Scientist: The target is Pyridine nucleotide-disulfide oxidoreductase, dimerization domain protein, from Actinomycetes.

Target sequence: MVVDEYQRTSARNVFALGDVSSPYQLKHVANHEARVVQHNLLCDWDDTASMAVTDHRYVPAAVFTDPQLAAVGLTENEAVARGFDVCVAIQDYGDVGYGWAMEDTTGFLKLIAERGSGRLLGAHIMGHQASSIIQPLIQAMSFGLTAAEMARGQYWIHPALPEVVENALLNLR

Starting minibinder: QPDQARAEMANGSLEIEITRPNGSVQKAVIPFGDRISDLFDEVLSIKAKADGRIATVDLEFLDDGKLRKVPLKIKLAPQ

The predicted pose of the binder on its target:
Amino acid sequence: MVVDEYQRTSARNVFALGDVSSPYQLKHVANHEARVVQHNLLCDWDDTASMAVTDHRYVPAAVFTDPQLAAVGLTENEAVARGFDVCVAIQDYGDVGYGWAMEDTTGFLKLIAERGSGRLLGAHIMGHQASSIIQPLIQAMSFGLTAAEMARGQYWIHPALPEVVENALLNLR
Amino acid sequence: QPDQARAEMANGSLEIEITRPNGSVQKAVIPFGDRISDLFDEVLSIKAKADGRIATVDLEFLDDGKLRKVPLKIKLAPQ
């Protein structure tokens, strides 16, 4: 079933979500779509200015292997294909204090942003707690923070593994 | 006698097959999805082993020209 960005079907006053309408078929995507539908059921059908929009730009994914895998947003290739001028940082866990102390030799974060604007386009993590460490990036992308705002506009606990994210943000080239 | 294991990347998934010494076969499919599968675009080697409920898939791959070697450990369902 096909829906628009407000989860509206072609039938007036009918909304859809989840596996029936969603190309992603993920539980956290279905939950997001459900909240969009909950909001929009209280709006007039034609009043899109009051409606919530489903955000599929920043669909996160995680795989619970050891180490974990996590991703959000675009791959580097997808960002280039869409015409972005990208900058990239790759930050190994072993190069931050906490990851070094853990003797982590495999974990890394790949971060993709738009050159100039600092708009965050995507992130990919392989490593211990990847599904948790990626969450600040999901939040930043959802609220439109730039790399500089995210890196410099908040505290980062030291020593802590999330410093992988801070370092990646500061090392975007 | 050790378990026999093999693994392959197929259609955005890591597919694992374990043959136990008694001849029983256990299969696991770990869906990476498109975004995560792109980390493994240039897979050079996949080797699998199993020990009880743990399968280890030793991946060697390129990421932006850098060689990465990762032992992915997967907890298998009870037999």

Colleague: Every structure and binding change here comes from a model's prediction, not from measurement.

Scientist: What does L39->M do in the binder's first helix?

Colleague: Predicted affinity holds level. Leucine rests against target F108 and H124, while the more flexible methionine keeps H124 and trades F108 for L69 and M126. This looks like an even exchange of hydrophobic contacts, and the starting design remains the incumbent.

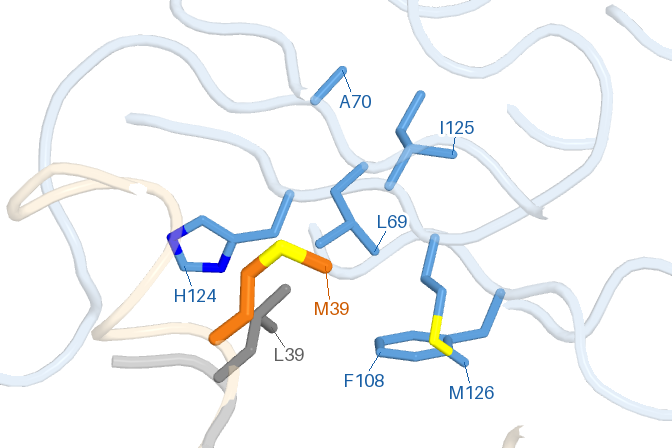
L39->M near target L69, F108, H124 and M126, with the old side chain gray, the new one orange and target residues blue. Each close-up shows one of several predicted models, with close polar atoms joined by dashes; the text follows the consensus of the predictions, so the two can differ.

Scientist: And D63->L, in the binder's fifth strand?

Colleague: It outperforms in silico and becomes the incumbent. Aspartate lies against target F108 and forms a salt bridge with K110. Leucine gives up that bridge, keeps F108 and adds I90. A nonpolar side chain probably suits this greasy patch better than a charge that is costly to strip of water.

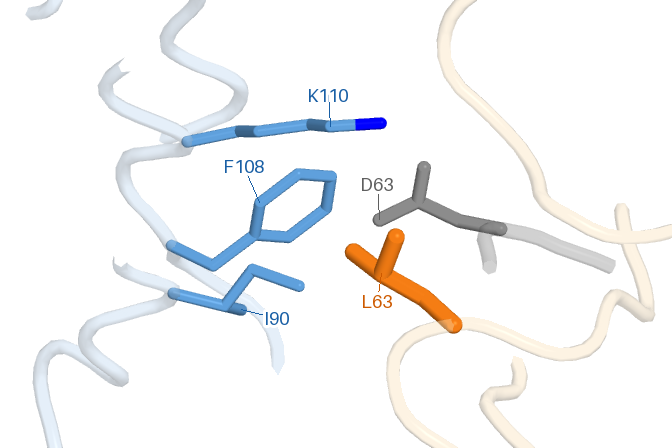
D63->L beside target I90, F108 and K110.

Scientist: What about I30->V in the third strand?

Colleague: Binding is predicted to stay much the same. Isoleucine contacts target V63 and T65, whereas the shorter valine only grazes them and L69. Those contacts seem to contribute little, and the incumbent keeps I30.

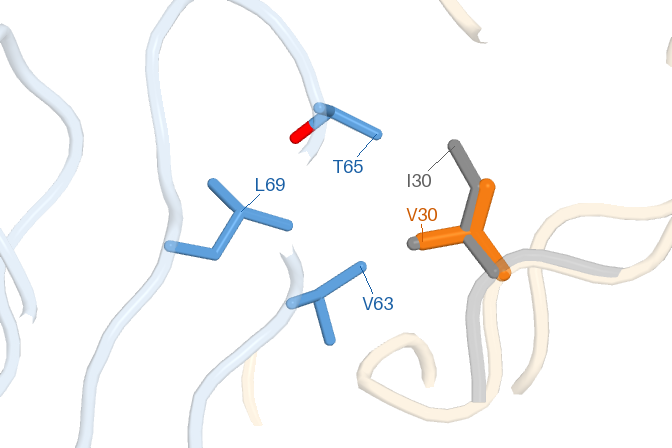
I30->V near target V63, T65 and L69.

Scientist: Suppose we combine L39->M, L63->I and, in the sixth strand, K69->Y.

Colleague: The variant ties in silico, so none is kept. Binder M39 retains target H124 but loses F108 and K110. Isoleucine covers target I90 and F108 as leucine does, and binder position 69 only brushes target T106 with either side chain. Binder K66 also loses its salt bridge to target D92, at no evident net cost.

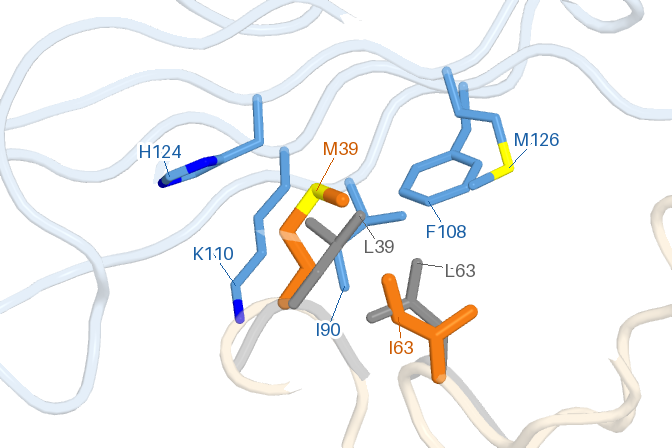
L39->M and L63->I with target I90, F108, K110 and H124.

Scientist: How do R35->F, D38->L, L63->V and P71->K fare together?

Colleague: They are predicted to impair binding and are dropped. In the binder's helix, R35 hydrogen-bonds to the backbone of target G73, and D38 to target N77. Both bonds disappear: phenylalanine shifts toward target V63, L69, A70 and A71, and leucine touches only T75. Binder V63 keeps leucine's partners, and position 71 stays peripheral. The lost polar bonds may be responsible, but no mutation is isolated.

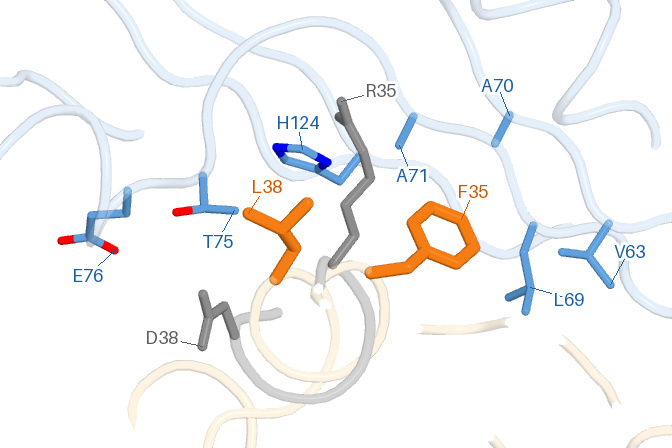
R35->F and D38->L near target V63, L69, A71 and T75.

Scientist: What happens with F40->M in the loop after that helix, plus K66->M and R68->N in the sixth strand?

Colleague: Predicted affinity falls sharply, and the incumbent stands. Binder F40 leans on target M126, while K66 and R68 both form salt bridges with target D92. Neither methionine settles against the target, and asparagine only skims F108. Leaving D92 without a positive partner is a plausible cause, though losing the aromatic contact could also matter.

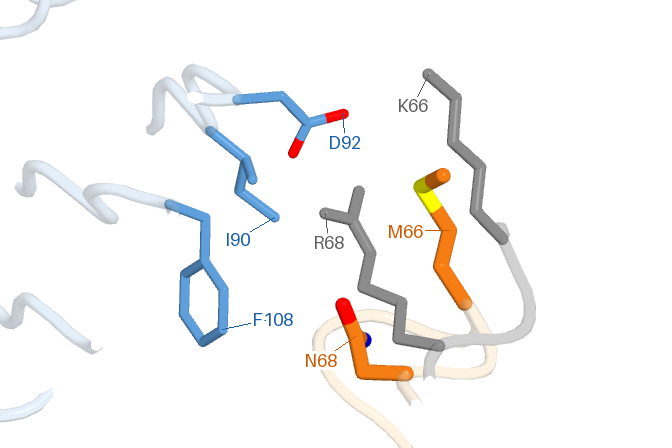
R68->N and K66->M near target I90, D92 and F108.

Scientist: And N22->D, I36->M and K75->R?

Colleague: This set is predicted to improve binding, and all of it enters the incumbent. In the helix, I36 touches only target L69, whereas methionine spreads across A61, L69, A70 and A71. Binder D38 also gains a salt bridge to target K110. Position 22, in a loop, and position 75, in the sixth strand, make no lasting contact before or after. The helix may be better seated, but no single mutation can take the credit.

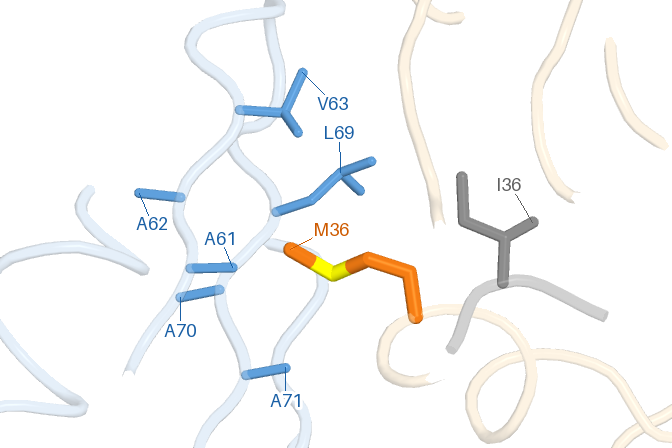
I36->M against target A61, L69, A70 and A71.

Scientist: What comes of I30->M, L63->F, R68->Q and I74->F?

Colleague: The combination underperforms in silico and is set aside. Binder M30 adds target V63, binder F63 adds target K110, and F74, in the sixth strand, stays on target T65 as isoleucine does. Glutamine, however, cannot form arginine's salt bridge to target D92 and hardly reaches F108. That loss may outweigh the added contacts, although the larger side chains could also fit poorly.

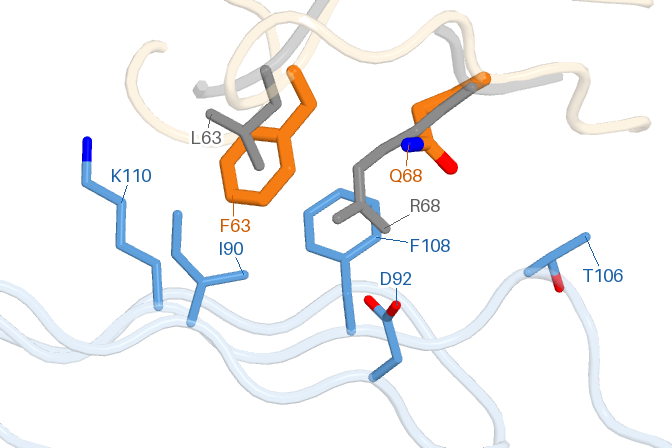
L63->F and R68->Q with target I90, D92, F108 and K110.

Scientist: What does D38->S do by itself?

Colleague: It is expected neither to help nor to hurt, so D38 stays. Aspartate pairs with target K110 and hydrogen-bonds to H124, but sits near the negative E76. Serine removes both the attraction and the repulsion. It keeps the hydrogen bond to the E76 backbone, and its own backbone bonds to K110, so gains and losses may cancel.

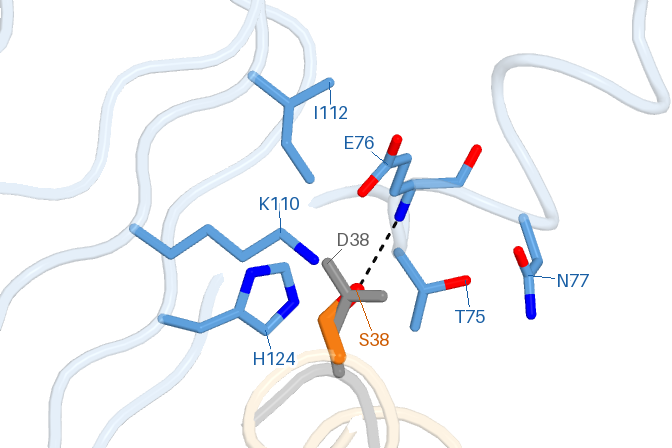
D38->S among target T75, E76, K110 and H124.

Scientist: How about P31->K, F32->I, D38->N and R68->E?

Colleague: They are predicted to destabilize the complex severely, and none is adopted. Binder K31, in the third strand, loosens proline's contact with target V63, while I32 in the next loop keeps phenylalanine's contact with target L69. Asparagine loses aspartate's polar bonds and retains only target T75. Glutamate puts a negative charge beside target D92, turning arginine's attraction into repulsion. That reversal is a likely contributor, though it isn't tested alone.

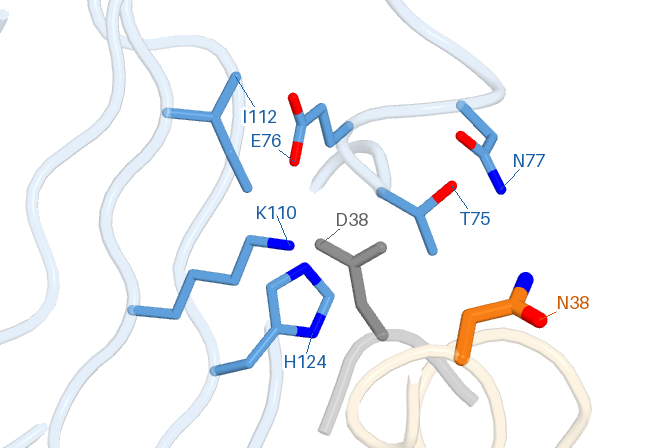
D38->N near target T75, E76, K110 and H124.

Scientist: And L63->I on its own?

Colleague: Predicted affinity is essentially unchanged, and leucine stays. Both isomers lie against target I90 and F108, suggesting that this patch cares more about hydrophobic bulk than about where the side chain branches.

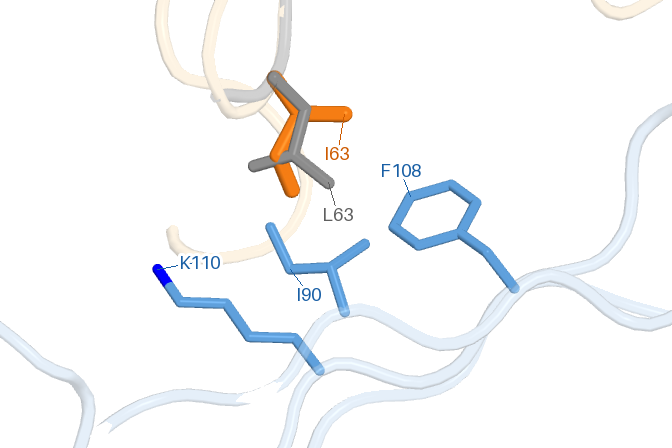
L63->I beside target I90 and F108.

Scientist: What about M36->I with P71->F and L72->Y in the sixth strand?

Colleague: That variant underperforms badly in silico and is discarded. Here binder I36 loses all of methionine's contacts, and binder V70 loses target T106. Phenylalanine, like proline, only skims target D66 and P67, while tyrosine extends leucine's contact with P67 to T65 and D66. Bulky rings beside this target loop might shift the binder and lift its helix away, but the individual effects can't be separated.

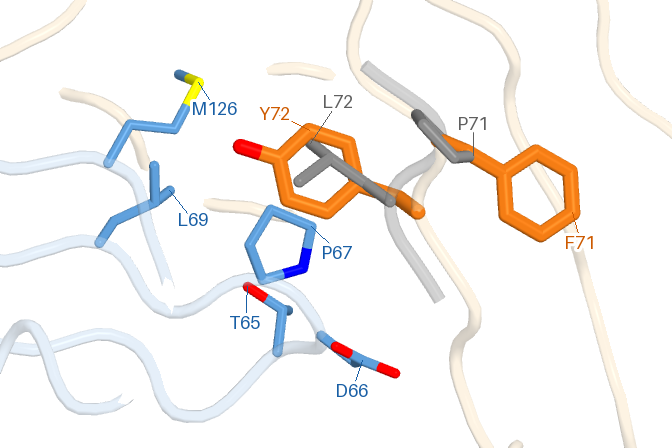
L72->Y and P71->F near target T65, D66 and P67.

Scientist: What does R68->P do?

Colleague: Predicted affinity drops steeply, so the incumbent keeps arginine. R68 supplies a salt bridge to target D92 and lies against F108, and proline does neither. Proline also lacks a backbone NH and may distort the strand. Still, every variant replacing R68 fares worse in the predictions, which points to the side chain itself mattering.

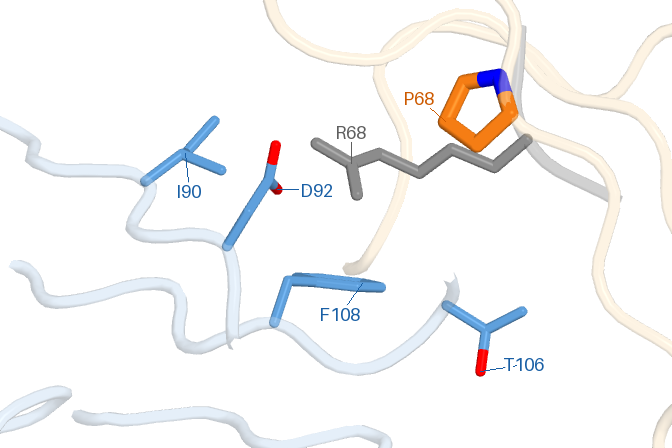
R68->P near target D92 and F108.

Scientist: And F61->L in the fifth strand?

Colleague: It is expected to hurt a great deal, and F61 is retained. The phenyl ring contacts target F108 and M126, while leucine holds on to neither. Being hydrophobic is apparently not enough here: the ring's reach and flat face seem necessary to fill the space.

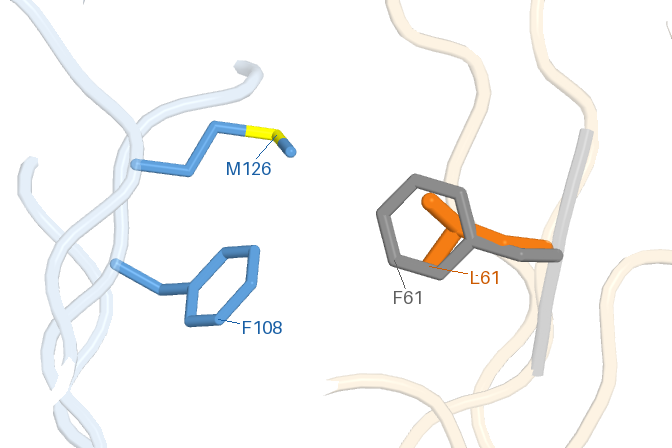
F61->L beside target F108 and M126.

Scientist: How do G12->N, D38->S, D64->R and A77->P fare?

Colleague: Together they are predicted to stabilize the complex, and this variant becomes the incumbent. In a binder loop, D64 touches only target I90, whereas arginine adds V88 and a salt bridge to E76. Binder S38 hydrogen-bonds to target K110 and the E76 backbone. Loop positions 12 and 77 stay clear of the target. Since D38->S alone is neutral, R64 is a plausible source of the gain, perhaps helped by serine removing a negative charge near E76. It is not isolated, however.

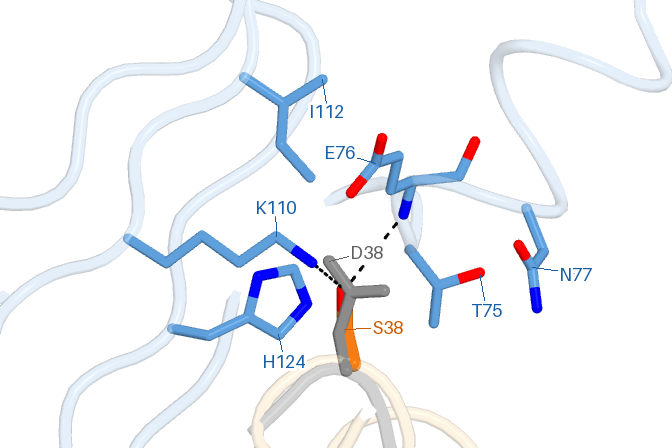
D38->S with target T75, E76, K110 and H124.

Scientist: What does M36->I do alone on this incumbent?

Colleague: It performs comparably in silico, and methionine stays. Isoleucine keeps target A61, A62, L69 and A70, exchanging A71 for V63, while binder S38 loses some hydrogen bonding. Either side chain seems to suit this patch. That cautions against crediting the earlier gain to M36, or blaming the large loss alongside P71->F and L72->Y on isoleucine alone.

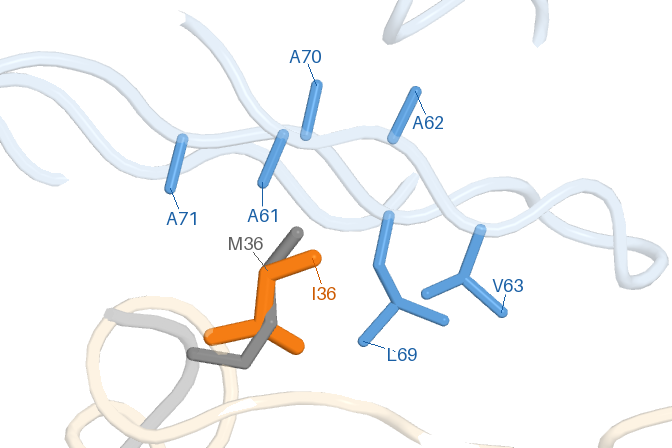
M36->I against target A61, A62, V63, L69, A70 and A71.

Scientist: What about A28->V in the third strand?

Colleague: Predicted affinity hardly moves, and the mutation is not kept. Neither alanine nor valine engages the target, so the extra bulk has nothing there to act on.

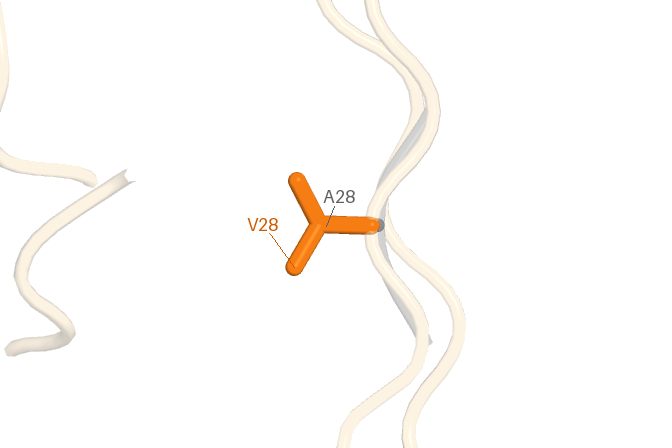
A28->V, with no target residue close enough to be drawn.

Scientist: And A28->V together with P31->I and M36->I?

Colleague: No real change in binding is predicted, so the incumbent stands. Binder V28 remains away from the interface, and I31 only grazes target V63, as proline does. Binder I36 again trades target A71 for V63, apparently an even swap.

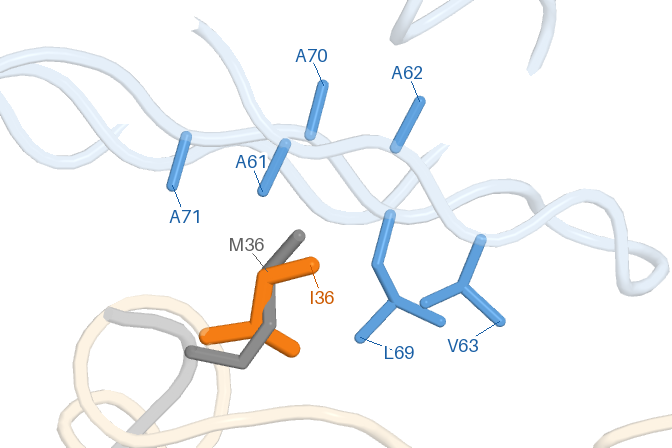
M36->I near target V63, L69, A70 and A71.

Scientist: Which design comes out best overall?

Colleague: The one carrying G12->N, N22->D, I36->M, D38->S, D63->L, D64->R, K75->R and A77->P. It far outperforms the start in silico, and its interface is modelled with confidence.

Final sequence: QPDQARAEMANNSLEIEITRPDGSVQKAVIPFGDRMSSLFDEVLSIKAKADGRIATVDLEFLLRGKLRKVPLKIRLPPQ

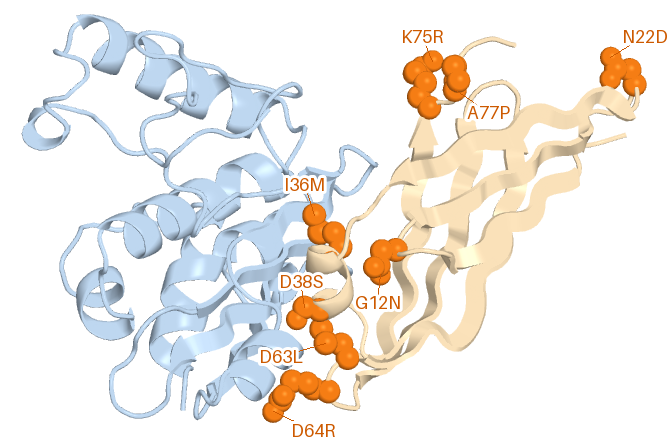
The whole final complex, with the target pale blue, the binder pale orange and side chains that differ from the start as orange spheres.

Scientist: So what does this target want from a binder?

Colleague: The predictions favor hydrophobic coverage of its strands, with complementary charges around the edge. Binder F61 should keep its ring against target F108 and M126, and position 63 suits leucine or isoleucine against target I90 and F108. Methionine or isoleucine at binder position 36 covers target A61, L69 and A70, with binder L39 and F40 extending the nonpolar surface to target M126.

Among polar contacts, the predictions favor binder R68, accompanied by K66, facing target D92. More tentatively, they favor binder R64 facing target E76, and aspartate or serine at position 38 near target K110. Binder positions 28 and 30 tolerate valine.

They argue against shrinking F61, replacing R68, or putting aspartate at position 63. With less certainty, because these changes come in groups, they also disfavor nonpolar residues at binder positions 35 and 38 and aromatic rings at 71 and 72.